# Substitutions in a minibinder against a CARD domain-containing protein

The target is a CARD domain-containing protein from *Patella caerulea*.

Target sequence: MAAANVHNRGRMNDIDYDVIQSNIVYLKEQLRGNDIAENMFQRKIINRDEMDKIEKEQEKGRPEGVRALLKCLMETGGVNAFGEFIDCLNNSGFEHVAEKLKLDRKGRTDAMNVEAKLPDPEHTTPTPPYNS

Starting binder sequence: SLEEVERALEELDRKLQQAVQQHQQQERQSSGRQARRQWREIQRQYLQLLREYKQYLDQMLRLLRQQKRQQQ

The predicted pose of the binder on its target:
Amino acid sequence: MAAANVHNRGRMNDIDYDVIQSNIVYLKEQLRGNDIAENMFQRKIINRDEMDKIEKEQEKGRPEGVRALLKCLMETGGVNAFGEFIDCLNNSGFEHVAEKLKLDRKGRTDAMNVEAKLPDPEHTTPTPPYNS
Amino acid sequence: SLEEVERALEELDRKLQQAVQQHQQQERQSSGRQARRQWREIQRQYLQLLREYKQYLDQMLRLLRQQKRQQQ
């Protein structure tokens, strides 16, 4: 793998970004962000400045802290941010959230594969039953 | 059916939101252990329904692929 700049730079890939964005309300309702942000910092997915911004938003309220964390991951977390976020959810007692996001991602990947193989696709796979 | 599983997941999501709030409010009280157990049980039910939902989606994907082969 390339240097640490690959891990700490750039937008999430399109599928991962879309999964997080479509579930943002759900994530704000289900999560507490403090331990997740600390884990992401320890794993070097976010830097000190990003951690400070998240902590400042957390002072306004829990939903604001979660939103700040998610936007940081989506815009600057890099290609590994989604997988690291899933690991942090599992380690923080939010396994049901982790599985919901993975299933949403699977559904989008499967739909993309079906469309690529059909000449005139107007057909999409169902999304998970819960979205923001 | 898929619609029934979707409705059950939505209902469990509401119960999870309530259980998280109740667990957080009751951590400082003697009832905190019971609130945590309730939260974990709802999580377990939710995970089981997600597995069922995934099975439905995988079956629908197989049927779509079968239709495509039959049309070619």

All structures and outcomes here are computed predictions, plausible but not verified by measurement.

## Trial 1: Ile13 and Val50

Problem: What happens when the binder has isoleucine in place of Asp13 and valine in place of Leu50?

Solution: Predicted affinity decreases sharply, and no reliable pose emerges. Isoleucine cannot reproduce Asp13's hydrogen bond to target Tyr26, and valine may fall short of target Glu99 and Lys100, which Leu50 touches. The starting sequence remains the working design.

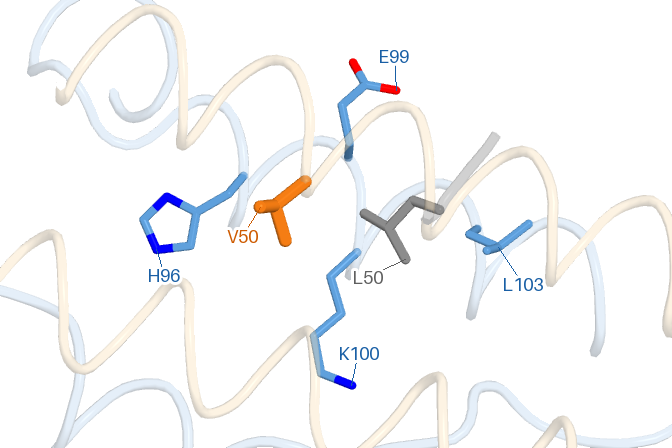
Valine (orange) in place of Leu50 (gray), overlaid on the earlier pose near target Glu99 and Lys100 (blue). Dashes in these pictures mark polar contacts in a single prediction; the text follows the consensus of the predictions, so the two can differ.

## Trial 2: Glu53 and Met64

Problem: How does the binder fare with glutamate in place of Tyr53 and methionine in place of Leu64?

Solution: Predicted affinity decreases greatly, leaving the pose uncertain. Tyr53 rests against target Leu103, a hydrophobic partner probably ill suited to a carboxylate. Leu64 has no stable contact, although its replacement could also contribute.

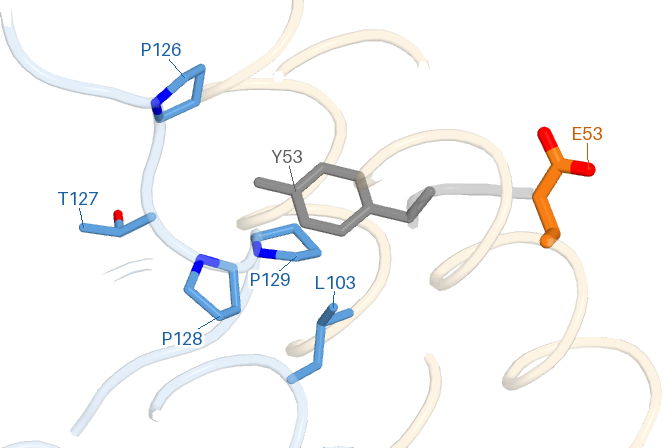
Glutamate in place of Tyr53, overlaid near target Leu103.

## Trial 3: Trp2 and Met13

Problem: What follows from tryptophan in place of Leu2 and methionine in place of Asp13?

Solution: There is a large decrease in predicted affinity, with no dependable pose. Both sit in the binder's first helix, where only Asp13 of the two steadily engages the target. Losing its hydrogen bond to target Tyr26 is a plausible cause.

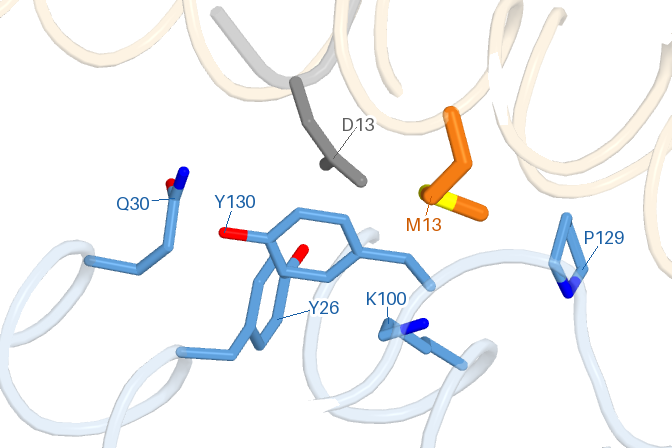
Methionine in place of Asp13, overlaid near target Tyr26.

## Trial 4: Met9 and Arg13

Problem: What about methionine in place of Leu9 and arginine in place of Asp13?

Solution: Predicted affinity decreases steeply, and the binder cannot be placed reliably. Leu9 makes no lasting contact, while arginine replaces the short acidic partner of target Tyr26 with a long cation. All three Asp13 replacements fare badly, though none is tested alone.

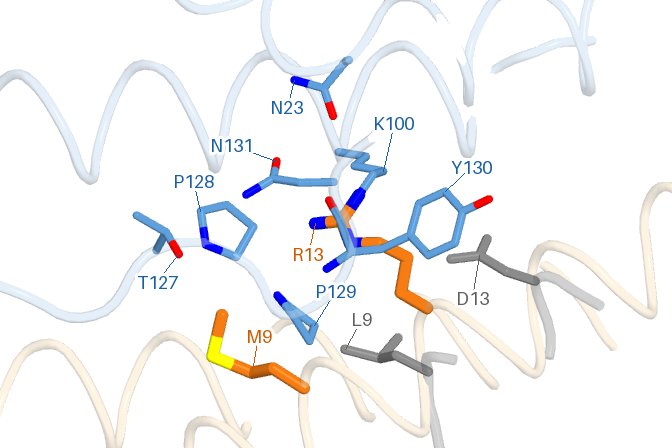
Arginine in place of Asp13 and methionine in place of Leu9, overlaid near target Asn23, Lys100 and Tyr130.

## Trial 5: Asp47

Problem: What does aspartate in place of Leu47 do?

Solution: It greatly decreases predicted affinity and leaves the pose unresolved. Leu47, in the binder's second helix, lies against target Glu95, His96 and Glu99. Aspartate probably sacrifices that packing while bringing a negative charge close to two others.

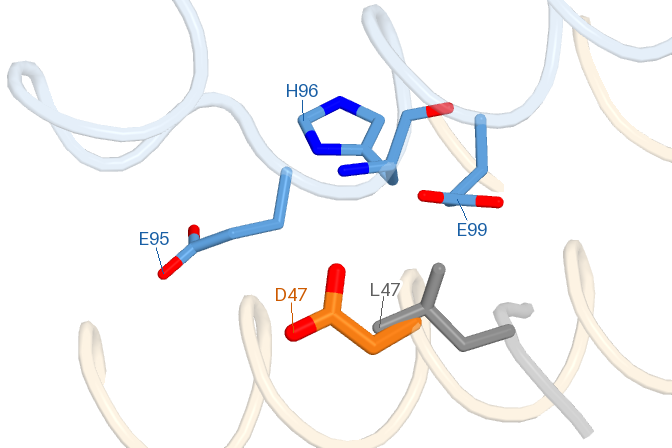
Aspartate in place of Leu47, overlaid near target Glu95, His96 and Glu99.

## Trial 6: Asn47

Problem: How does asparagine in place of Leu47 compare with the working design?

Solution: Predicted affinity decreases, though less than with aspartate, and the pose is again uncertain. Asparagine is neutral, so repulsion cannot explain both results. Leucine's nonpolar bulk probably suits the ring of target His96 and the neighboring glutamates' carbon chains.

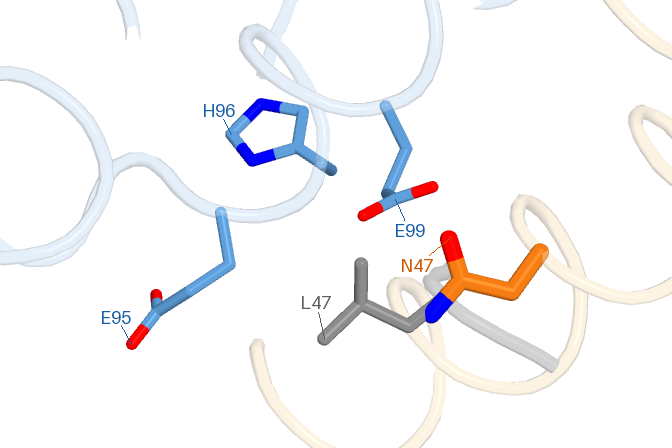
Asparagine in place of Leu47, with target Glu95, His96 and Glu99.

## Trial 7: Gln39 and Met57

Problem: What results from glutamine in place of Trp39 and methionine in place of Leu57?

Solution: A large decrease in predicted affinity results, without a trustworthy pose. Trp39 meets target Phe94, whereas Leu57 only grazes target Leu103. Lost aromatic packing seems the likelier cause, but the substitutions are not separated.

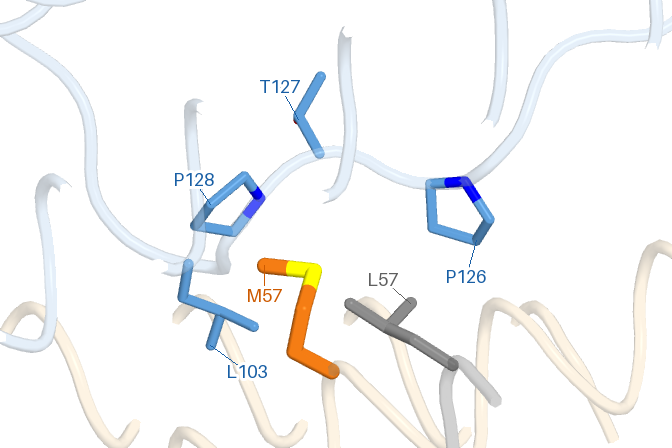
Methionine in place of Leu57, overlaid near target Leu103.

## Trial 8: Trp46

Problem: What is the effect of tryptophan in place of Tyr46?

Solution: Predicted affinity decreases sharply, and no clear binding arrangement remains. Tyr46 sits against target His96. Aromatic character alone appears insufficient here: tryptophan's larger ring system may fit poorly, and it lacks the hydroxyl.

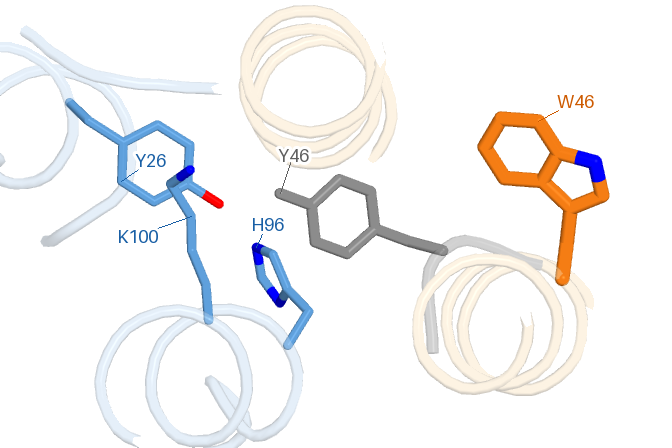
Tryptophan in place of Tyr46, overlaid near target Tyr26, His96 and Lys100.

## Trial 9: Leu17 and Tyr50

Problem: How does the binder respond to leucine in place of Gln17 and tyrosine in place of Leu50?

Solution: Its predicted affinity decreases greatly, and its placement becomes doubtful. Leucine cannot keep Gln17's hydrogen bond to target Glu29, and tyrosine may crowd target Glu99 and Lys100, where Leu50 fits. Either could be responsible.

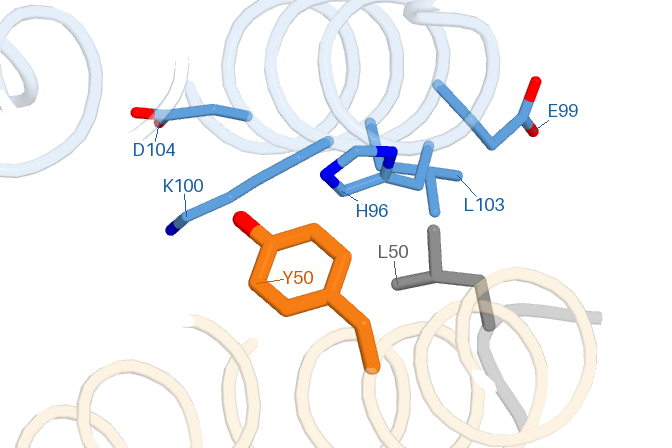
Tyrosine in place of Leu50, with target Glu99, Lys100 and Leu103.

## Trial 10: Tyr42 and Leu68

Problem: What happens with tyrosine in place of Ile42 and leucine in place of Lys68?

Solution: Predicted affinity increases greatly, and both substitutions enter the working design. Ile42 has no stable contact, but Tyr42 hydrogen-bonds to target Gln30 and packs against both it and target His96. Leu68 keeps Lys68's contact with target Leu118 while giving up the packing and backbone hydrogen bond with target Lys117.

The pose also shifts. Binder Gln24 gains a hydrogen bond and packing with target Glu29, and binder Tyr46 reaches target Tyr26. Binder Leu16 and Gln17 stop packing against target His96 and Glu29, respectively, and binder Arg40 loses its hydrogen bond to the target's Gly93 backbone. Tyrosine's reach and polar tip plausibly explain the gain, but neither substitution is tested alone.

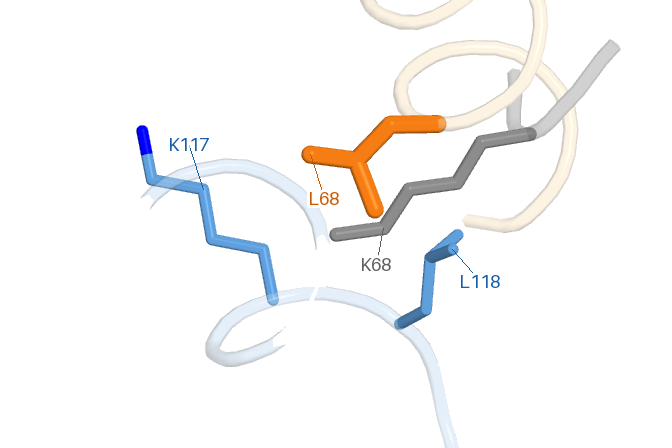
Leucine in place of Lys68, with target Lys117 and Leu118.

## Trial 11: Asp27 and Leu53

Problem: What follows from aspartate in place of Glu27 and leucine in place of Tyr53?

Solution: Against the new working design, predicted affinity decreases steeply, with no reliable pose. Glu27 forms a salt bridge with target Arg32, despite lying near target Glu29, and Tyr53 covers target Leu103. The shorter replacements may not reach these partners.

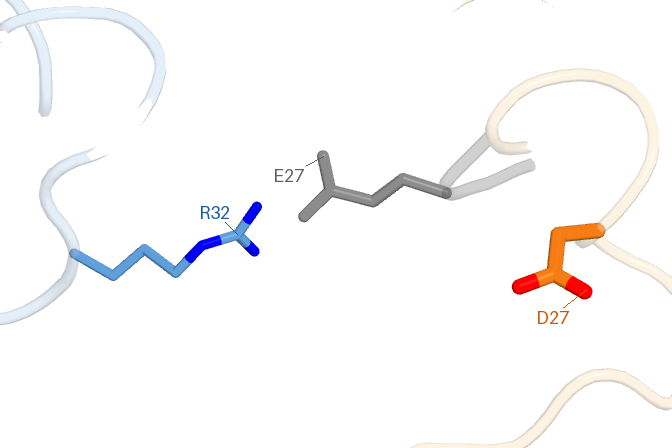
Aspartate in place of Glu27, overlaid near target Arg32.

## Trial 12: Ala20 and Gln46

Problem: What about alanine in place of Val20 and glutamine in place of Tyr46?

Solution: The decrease in predicted affinity is large, and the pose is unsettled. Both original residues touch target Tyr26. Tyr46 also hydrogen-bonds to it and meets target His96 and Lys100. The replacements probably strip packing from this aromatic cluster.

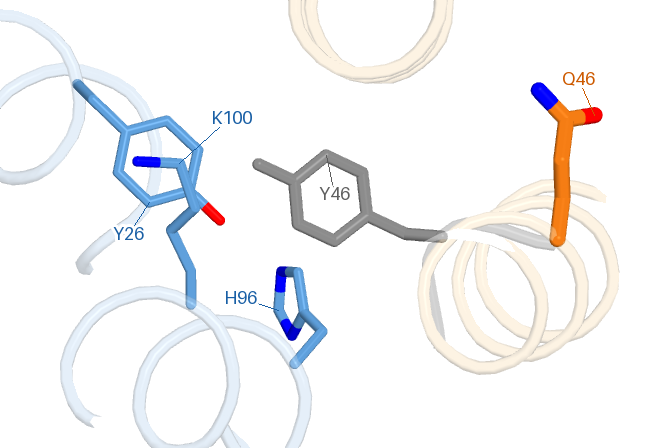
Glutamine in place of Tyr46, overlaid near target Tyr26, His96 and Lys100.

## Trial 13: Asn42 and Asn57

Problem: What does asparagine in place of both Tyr42 and Leu57 do?

Solution: It sharply decreases predicted affinity, leaving no convincing pose. Asparagine can hydrogen-bond but is probably too short to span target Gln30 and His96 as Tyr42 does. Leu57's packing against target Lys106 may suffer too.

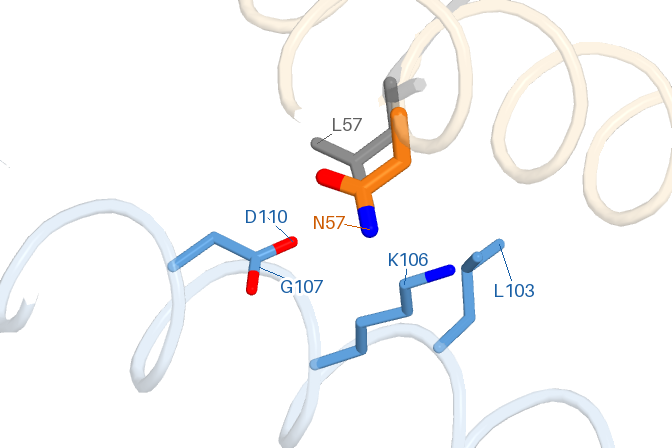
Asparagine in place of Leu57, with target Leu103, Lys106 and Gly107.

## Trial 14: Lys47 and Arg61

Problem: How does the binder fare with lysine in place of Leu47 and arginine in place of Leu61?

Solution: Predicted affinity decreases greatly, and the pose is indeterminate. Leu47 contacts target Glu95, His96 and Glu99, while Leu61 contacts target Asp110. Positive charges look complementary, yet this paired result suggests that leucine packing matters more.

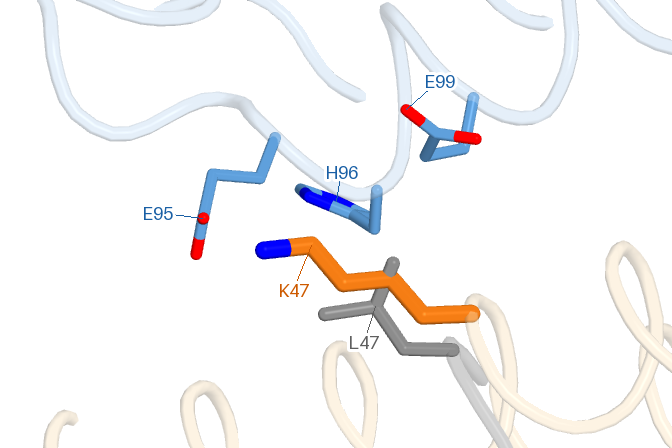
Lysine in place of Leu47, overlaid near target Glu95, His96 and Glu99.

## Trial 15: Leu65

Problem: What is the effect of leucine in place of Arg65?

Solution: Predicted affinity increases, and Leu65 joins the working design. Arg65 has no lasting contact, whereas leucine settles against target Lys117 as the pose shifts. A nonpolar side chain probably suits that lysine's hydrocarbon stem better than another positive charge does.

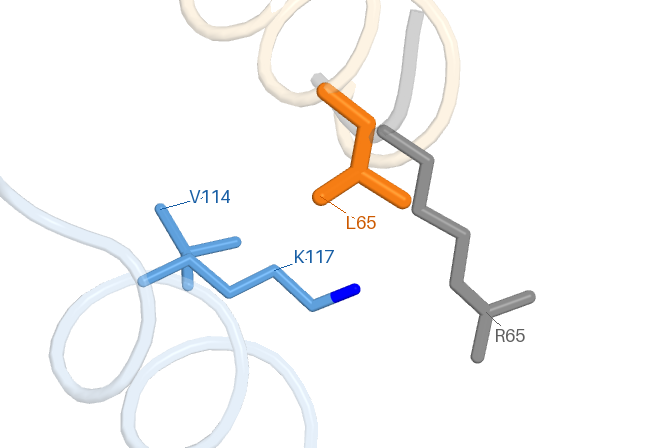
Leucine in place of Arg65, with target Val114 and Lys117.

## Trial 16: Arg3 and Ala58

Problem: What results from arginine in place of Glu3 and alanine in place of Asp58?

Solution: Predicted affinity decreases steeply, without a dependable pose. Glu3 has no regular target partner, but Asp58 forms a salt bridge with target Lys106. Losing it may outweigh any relief of repulsion from nearby target Asp110.

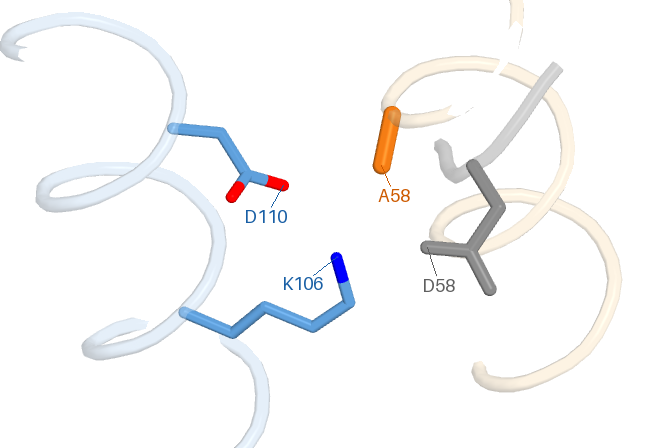
Alanine in place of Asp58, overlaid near target Lys106 and Asp110.

## Trial 17: Ile2

Problem: What does isoleucine in place of Leu2 do?

Solution: Predicted affinity is essentially unchanged, so the working design keeps Leu2. Neither side chain consistently touches the target, which may explain the tolerance. Binder Leu57 gains contact with target Gly107, without evident benefit.

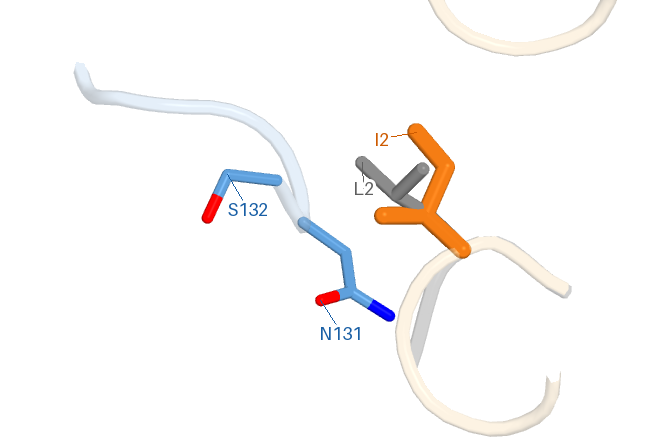
Isoleucine in place of Leu2, with target Asn131 and Ser132.

## Trial 18: Arg60 and Val68

Problem: What happens with arginine in place of Met60 and valine in place of Leu68?

Solution: An increase in predicted affinity carries both into the working design. Met60 has no stable contact and Arg60 only brushes target Gly107, while Val68 retains Leu68's current partners, target Lys117 and Leu118.

Elsewhere, binder Leu57 gains packing with target Leu103, and binder Leu65 with target Val114. Binder Lys54 stops packing against target Lys106, and binder Asp58 no longer sits close to target Asp110. These adjustments may help, since the substituted residues' own contacts do not explain the gain.

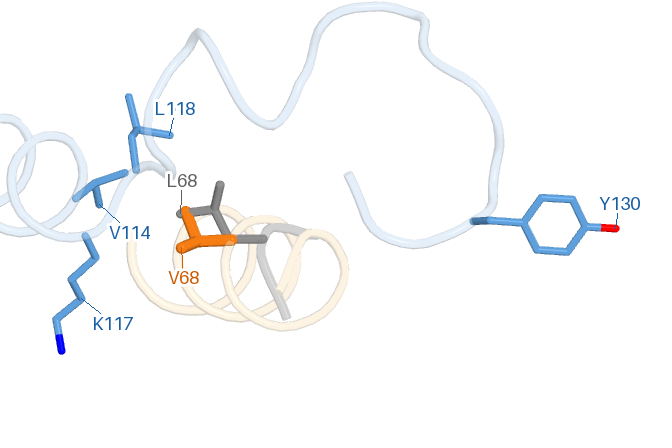
Valine in place of Leu68, with target Val114, Lys117 and Leu118.

## The final design

The best design is that of trial 18, carrying Tyr42, Arg60, Leu65 and Val68. Its predicted affinity is far above that of the start, and its interface is modelled with confidence.

Final sequence: SLEEVERALEELDRKLQQAVQQHQQQERQSSGRQARRQWREYQRQYLQLLREYKQYLDQRLRLLLQQVRQQQ

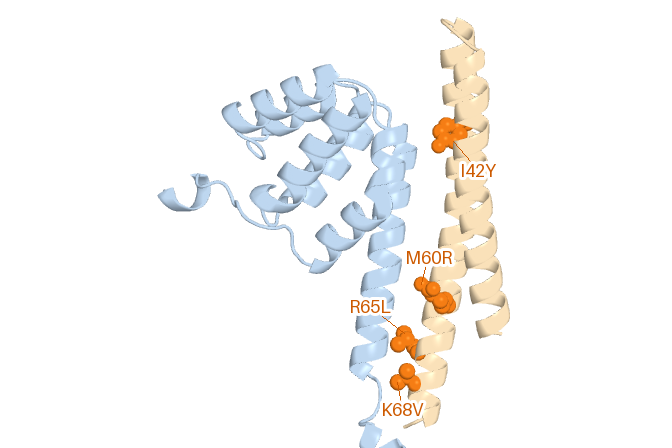
The final complex, with the target pale blue, the binder pale orange and side chains that differ from the start as orange spheres.

## What this target wants from a binder

The predictions favor an interface carried mainly by the binder's second helix. Its aromatic Trp39, Tyr42 and Tyr46 surround target His96 and also reach target Phe94, Gln30 and Tyr26, respectively, while binder Tyr53 covers target Leu103. Leucines at binder positions 47, 50, 57 and 61 line the largely charged target helix from His96 to Asp110. Nonpolar residues at 64, 65 and 68 extend this packing to target Val114, Lys117 and Leu118.

The favored design also pairs binder Glu27 with target Arg32 and binder Asp58 with target Lys106. Hydrogen bonds link binder Gln24 to target Glu29, and binder Gln43 to target Gly93 and His96. Binder Asp13 seems worth keeping, although it has no steady contact in the final complex.

The clearest things to avoid in the binder are small polar residues at 47 and tryptophan at 46. Paired substitutions argue more tentatively against removing interface aromatics, resizing Leu50, disturbing the salt bridges, or trading packed leucines for positive charges merely because the target nearby is acidic.